Designing a minibinder against Hfq

A phenylalanine projects from a strand of our target, the RNA chaperone Hfq from Brevibacillus, and a tyrosine sits on a loop nearby. Our 74-residue minibinder covers them with two helices and a short strand. Every structure and outcome here is computed, and none is measured.

The target sequence: MKPINVQDSYLHYLITKEIPVTLITKNGVPLKGTIAYSDAYTVTMQSQGKQSLFFKAAISTITPVKPVPLPEILK

The starting binder: SRPRRELAAALRSAASMYEAFKETADEADLRELRDFMDEILRNGGPDPERSRRRLRRIFARIFRKQGFEVYFAD

Computed backbone of the complex, before any changes:
Amino acid sequence: MKPINVQDSYLHYLITKEIPVTLITKNGVPLKGTIAYSDAYTVTMQSQGKQSLFFKAAISTITPVKPVPLPEILK
Amino acid sequence: SRPRRELAAALRSAASMYEAFKETADEADLRELRDFMDEILRNGGPDPERSRRRLRRIFARIFRKQGFEVYFAD
């Protein structure tokens, strides 16, 4: 089985496939767009000419507009 | 420990940041980032929480100058 870093595989899929998402911060702020970059500490989002940086501790949820298939994440 | 693992993650992110922005970001901010990373690596990061806060401030400054809106947990 792969290492337990499923979150990074999930984010990589969202970035690579440019899946639109709704990101909700821990303060409840919803932002819609695509994830452009992610590393162990940060996530960046692009939305209609705006760019946002989120420290991962500030993220509550990331919800894609369509289901992300587990086999694709685990490749 | 958890504080040390989180600092290590922040340092990896900082190294990636340096490489991504070394051609475009404010040179003083890049120097501050590099110098602080070197200080942590040399001294072992005796206060991981304060070190992470300082890295967040430097990150935020670099990204805001690049036009990003920045979101924190605090």

Those two target residues are F55 and Y41. Binder helices 1 and 3 meet the tyrosine, while binder E69 and Y71 form backbone hydrogen bonds with target Q51, L53 and F55. Each variant changes the best binder so far, which we call the parent.

Q: Is the F59M+F68M variant predicted to bind better than the parent?

A: No, far more poorly. In the parent, F59 on helix 3 rests against target Y41, T42 and F55, and loop residue F68 against target T44, Q51, S52 and L53. With both rings replaced by flexible methionines, the binder cannot be placed reliably. We cannot assign blame to either change from this pair.

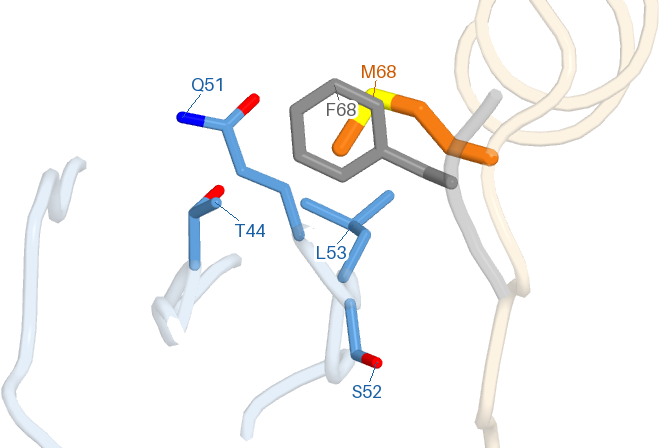
F68M beside target T44, Q51, S52 and L53, with the old side chain gray, the new one orange and target residues blue. The close-ups each come from a single predicted structure, whose polar contacts are dashed; the text goes by what most predictions agree on, which may be fewer bonds.

Q: Is the predicted effect of S13E on affinity positive, negative or null?

A: Strongly negative. S13 on helix 1 hydrogen-bonds to target D39 and touches target Y41. The variant has no dependable pose, plausibly because glutamate removes a hydrogen-bond donor and brings two negative charges together.

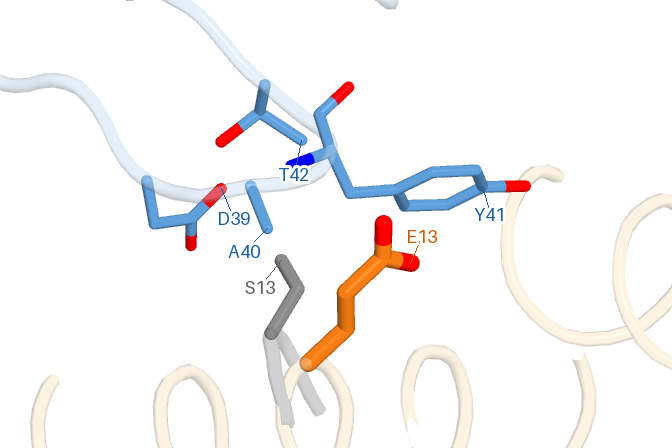
S13E laid onto the parent's pose, with target D39, A40, Y41 and T42.

Q: Do we expect to lose binding with G67H?

A: Yes, predicted binding falls steeply. G67, in the loop before the binder's strand, only grazes target Q51, yet histidine leaves the docking uncertain. Contacts do not explain this; the loop may need a backbone shape that favors glycine.

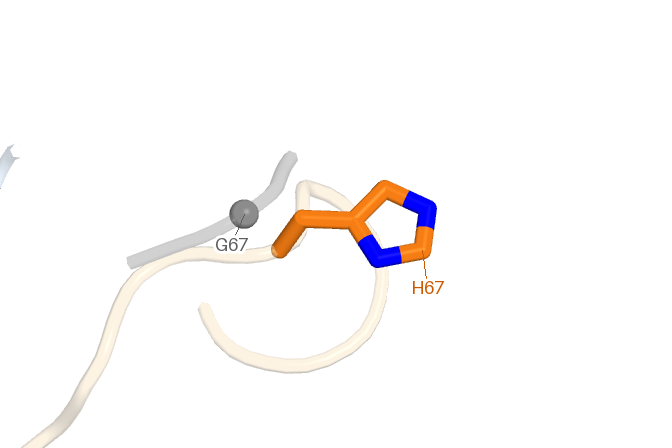
G67H, with no target residue near enough to draw.

Q: Does F72S make a better binder in the model?

A: Yes, and it becomes the parent. Serine, just past the binder's strand, touches target F55 as phenylalanine did. Target Y41 gains a backbone hydrogen bond from binder E6 and contact with binder R52, while losing binder F59. Removing bulk may let the helices settle differently.

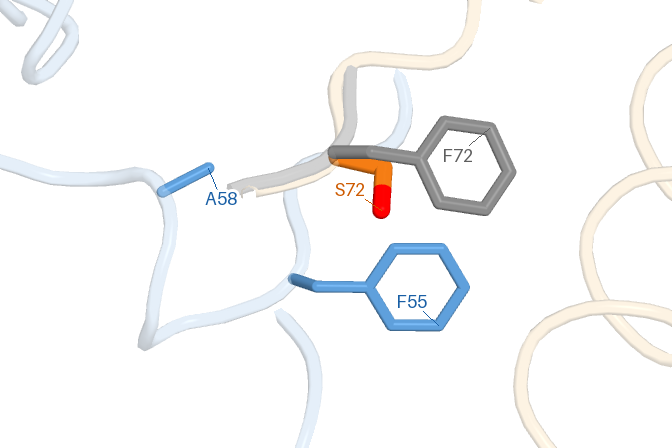
F72S with target F55 and A58.

Q: Which way does A9K+V70M move computed affinity, if at all?

A: Sharply down. A9 on helix 1 only brushes target Y41, while V70 on the strand lies against target L53 and F55. No clear binding mode remains. Either longer side chain could crowd the interface.

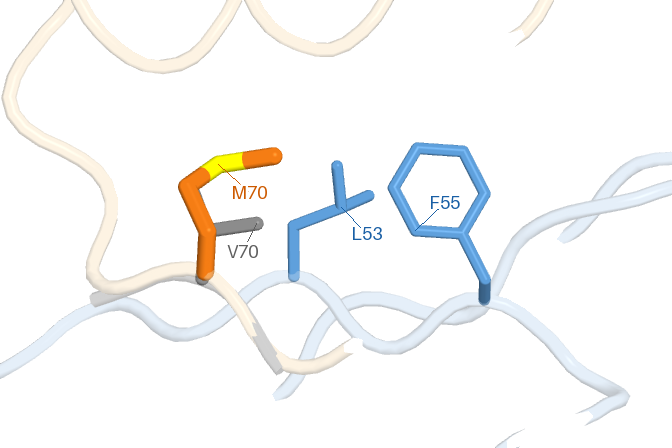
V70M with target L53 and F55.

Q: Is predicted binding lost with R56E+D74N?

A: No, it is gained, and both changes carry forward. Position 56 on helix 3 touches target F55 before and after its charge reversal, and terminal position 74 has no lasting contact either way. Binder M17 now reaches target Y37. The pair alone cannot tell us which change helps.

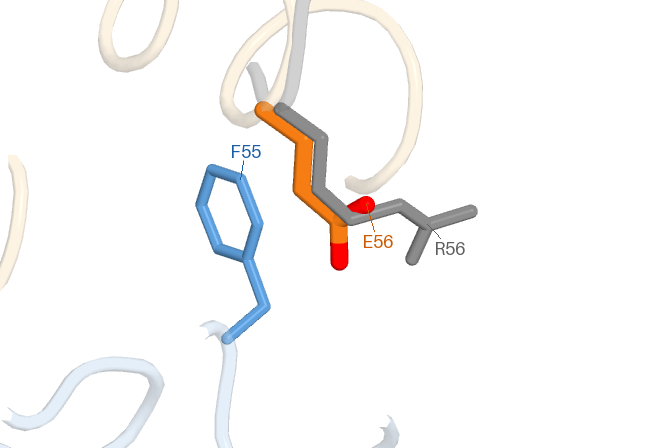
R56E with target F55.

Q: Should we expect F68M alone to outperform the parent?

A: No, it is predicted to bind far more poorly. The ring spans target T44, Q51, S52 and L53, whereas methionine keeps only Q51. Binder E69 also loses a salt bridge to target K50. This patch seems to need a broad, flat side chain.

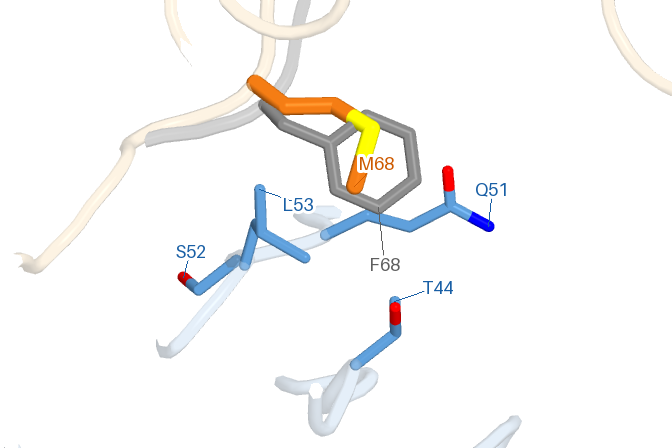
F68M with target T44, Q51, S52 and L53.

Q: Is the modelled effect of E56K positive, negative or null?

A: Negative. Lysine still touches target F55, but binder M17 leaves target Y37. Together with the earlier replacement of arginine, this suggests that position 56 prefers an acidic side chain to a basic one, although its direct contact does not show why.

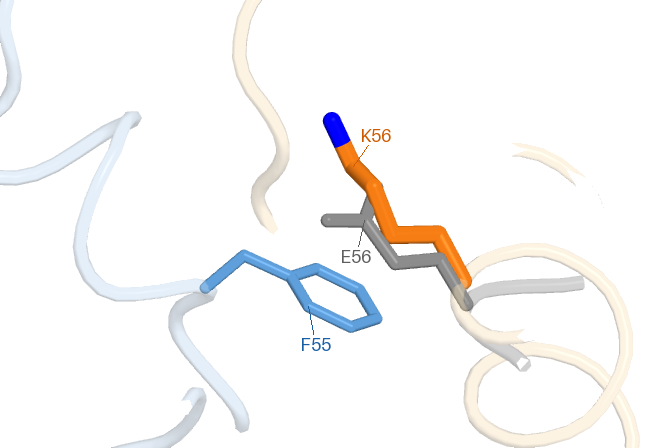
E56K with target F55.

Q: Does Y71V cost us binding in the prediction?

A: Yes, a great deal. Valine keeps the strand's backbone hydrogen bonds and its contact with target F54, but falls short of target L31 and S52. Binder F68 also slips off target L53. Strand pairing appears insufficient without the ring's reach.

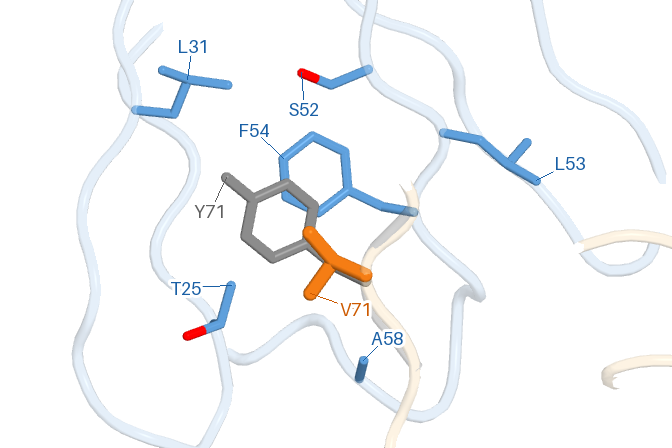
Y71V with target T25, L31, S52, L53, F54 and A58.

Q: Is Y71R a better predicted binder than the parent?

A: No, a much poorer one. Arginine likewise keeps the backbone bonds and target F54 while losing target L31 and S52. Length, it seems, cannot substitute for an aromatic face on this partly hydrophobic surface.

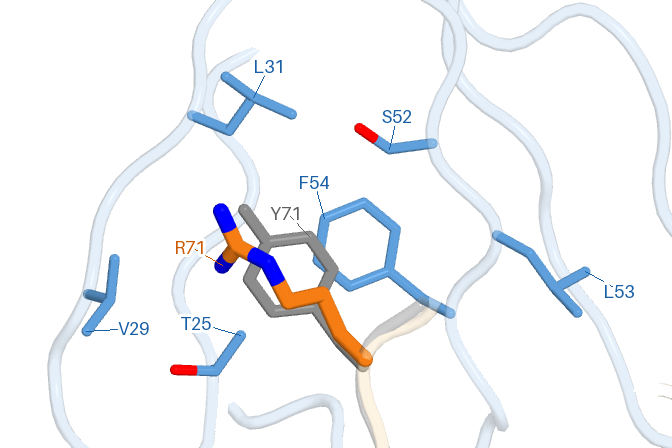
Y71R with target T25, V29, L31, S52, L53 and F54.

Q: What effect does N43D+F63A have on expected affinity?

A: A negative one. Position 43 on helix 2 makes no consistent target contact in either form. F63 on helix 3 covers target T44 and L53, while alanine scarcely reaches L53. Lost packing is a plausible cause, but the added charge may also matter.

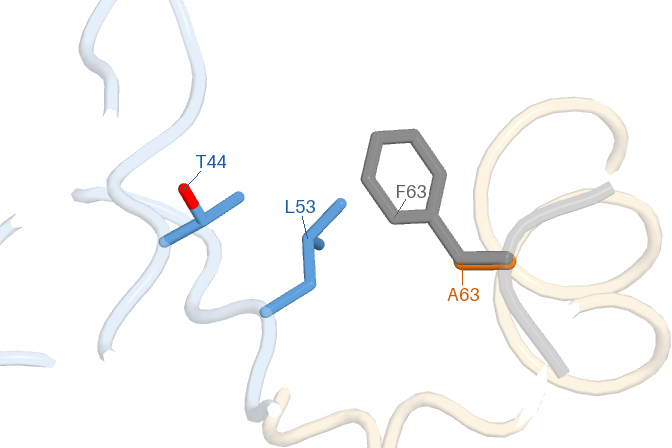
F63A with target T44 and L53.

Q: Is computed binding lost with A20R?

A: No, it improves, giving us a new parent. Alanine on helix 1 has no regular partner, but arginine lies against target Y37, replacing binder M17 there. Its long chain and flat, charged tip suit an aromatic ring. Binder R52 and E56 also gain hydrogen bonds to target Y41, and binder A9 meets target A40, though the binder's E6 hydrogen bond and E69 salt bridge disappear.

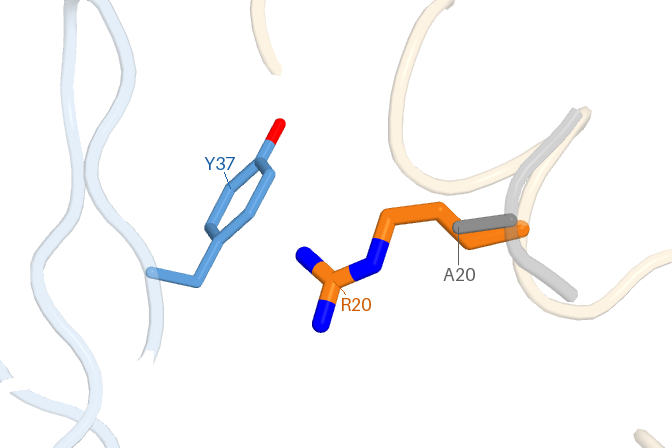
A20R with target Y37.

Q: Does S16R+F63A beat the parent in predicted binding?

A: No, they are about on par, so the parent stays. Position 16 on helix 1 only skims target Y37 and D39 as either residue. A63 again gives up most contact with target L53, while binder V70 shifts from that leucine to target F55. Either F63 is dispensable in this parent or the arginine compensates.

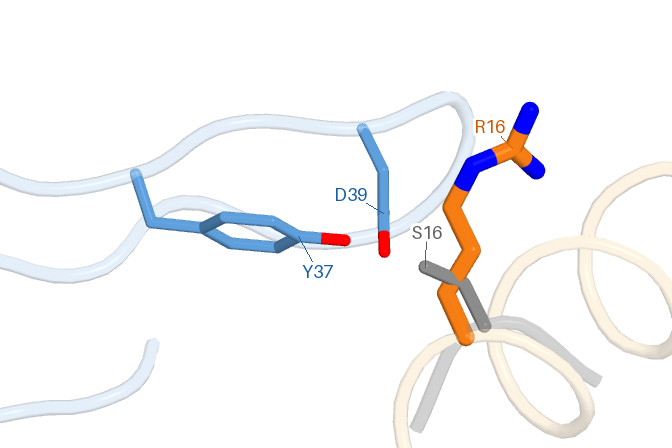
S16R with target Y37 and D39.

Q: Is the predicted effect of F59M alone positive, negative or null?

A: Essentially null, and we keep F59. Methionine loses target T42 but holds target F55, which binder A60 and V70 now also touch. A flexible hydrophobic side chain seems adequate here, pointing to F68M as the likelier problem in our first variant.

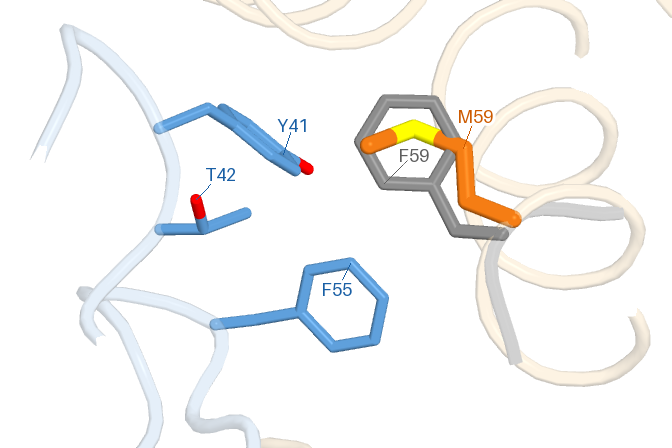
F59M with target Y41, T42 and F55.

Q: Does modelled binding suffer with A9F?

A: Yes, severely. Phenylalanine touches target A40 as alanine does, but target Y41 loses its hydrogen bond from binder R52 and picks up binder L55. Bulk probably disturbs the fit against this loop, which would also agree with A9K+V70M.

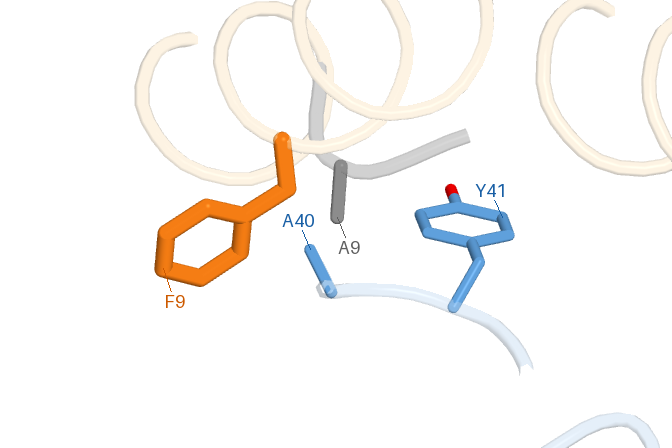
A9F with target A40 and Y41.

Q: Is the F59Y variant expected to bind better than the parent?

A: No, more poorly. The ring still meets target T42 and F55, but binder R52 and E56 lose their hydrogen bonds to target Y41. Since methionine is tolerated, the polar hydroxyl may be what fits badly.

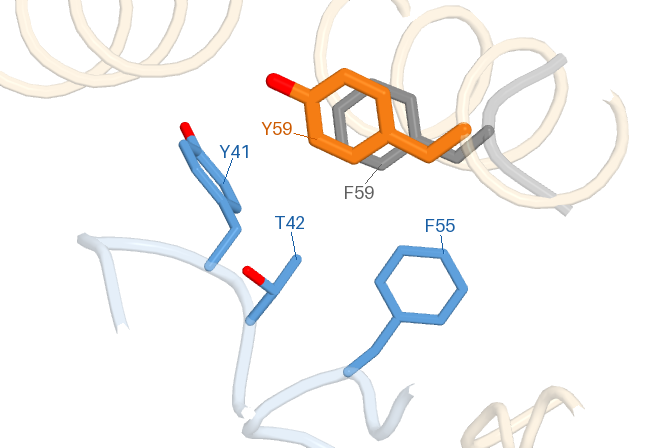
F59Y with target Y41, T42 and F55.

Q: How does F63S+Y71R affect computed affinity?

A: Very negatively. The changes remove one ring from target L53 and another from target T25, L31, S52 and F54, and no trustworthy pose emerges. Y71R is already damaging alone, so the share due to F63S is unknown.

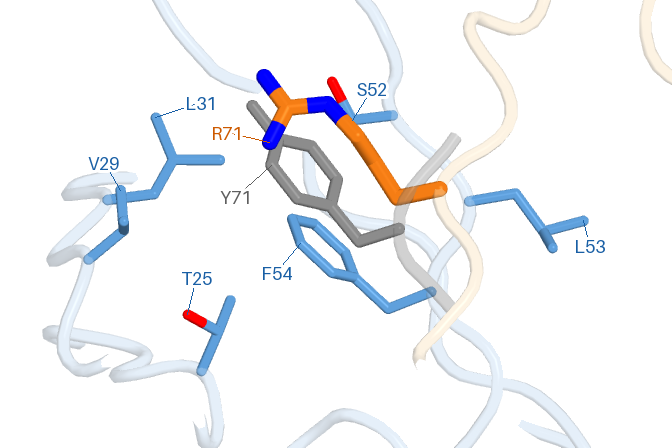
Y71R with target T25, V29, L31, S52, L53 and F54.

The best design of the series carries A20R+R56E+F72S+D74N. It has a confidently modelled interface and is predicted to bind far better than the start.

Its sequence: SRPRRELAAALRSAASMYERFKETADEADLRELRDFMDEILRNGGPDPERSRRRLERIFARIFRKQGFEVYSAN

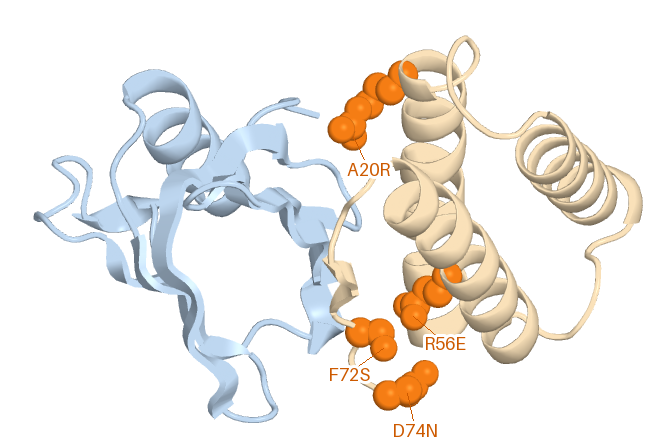
The final complex, with the target pale blue, the binder pale orange and side chains that differ from the start as orange spheres.

What, then, does Hfq want from a binder? The predictions favor a strand paired through binder E69 and Y71, with aromatic rings at 68 and 71 covering the target's sheet and glycine at 67 leading in. On helix 3 they favor phenylalanine or methionine at 59 against target F55, and glutamate at 56, which joins binder R52 in hydrogen-bonding to target Y41. The case for binder F63 is less certain.

Elsewhere on the binder, they favor a small residue at 9, serine at 13 facing target D39, arginine at 20 against target Y37, and serine over phenylalanine at 72. They argue against bulk at 9, an acid at 13, lysine at 56, tyrosine at 59, histidine at 67, and giving up the ring at either 68 or 71.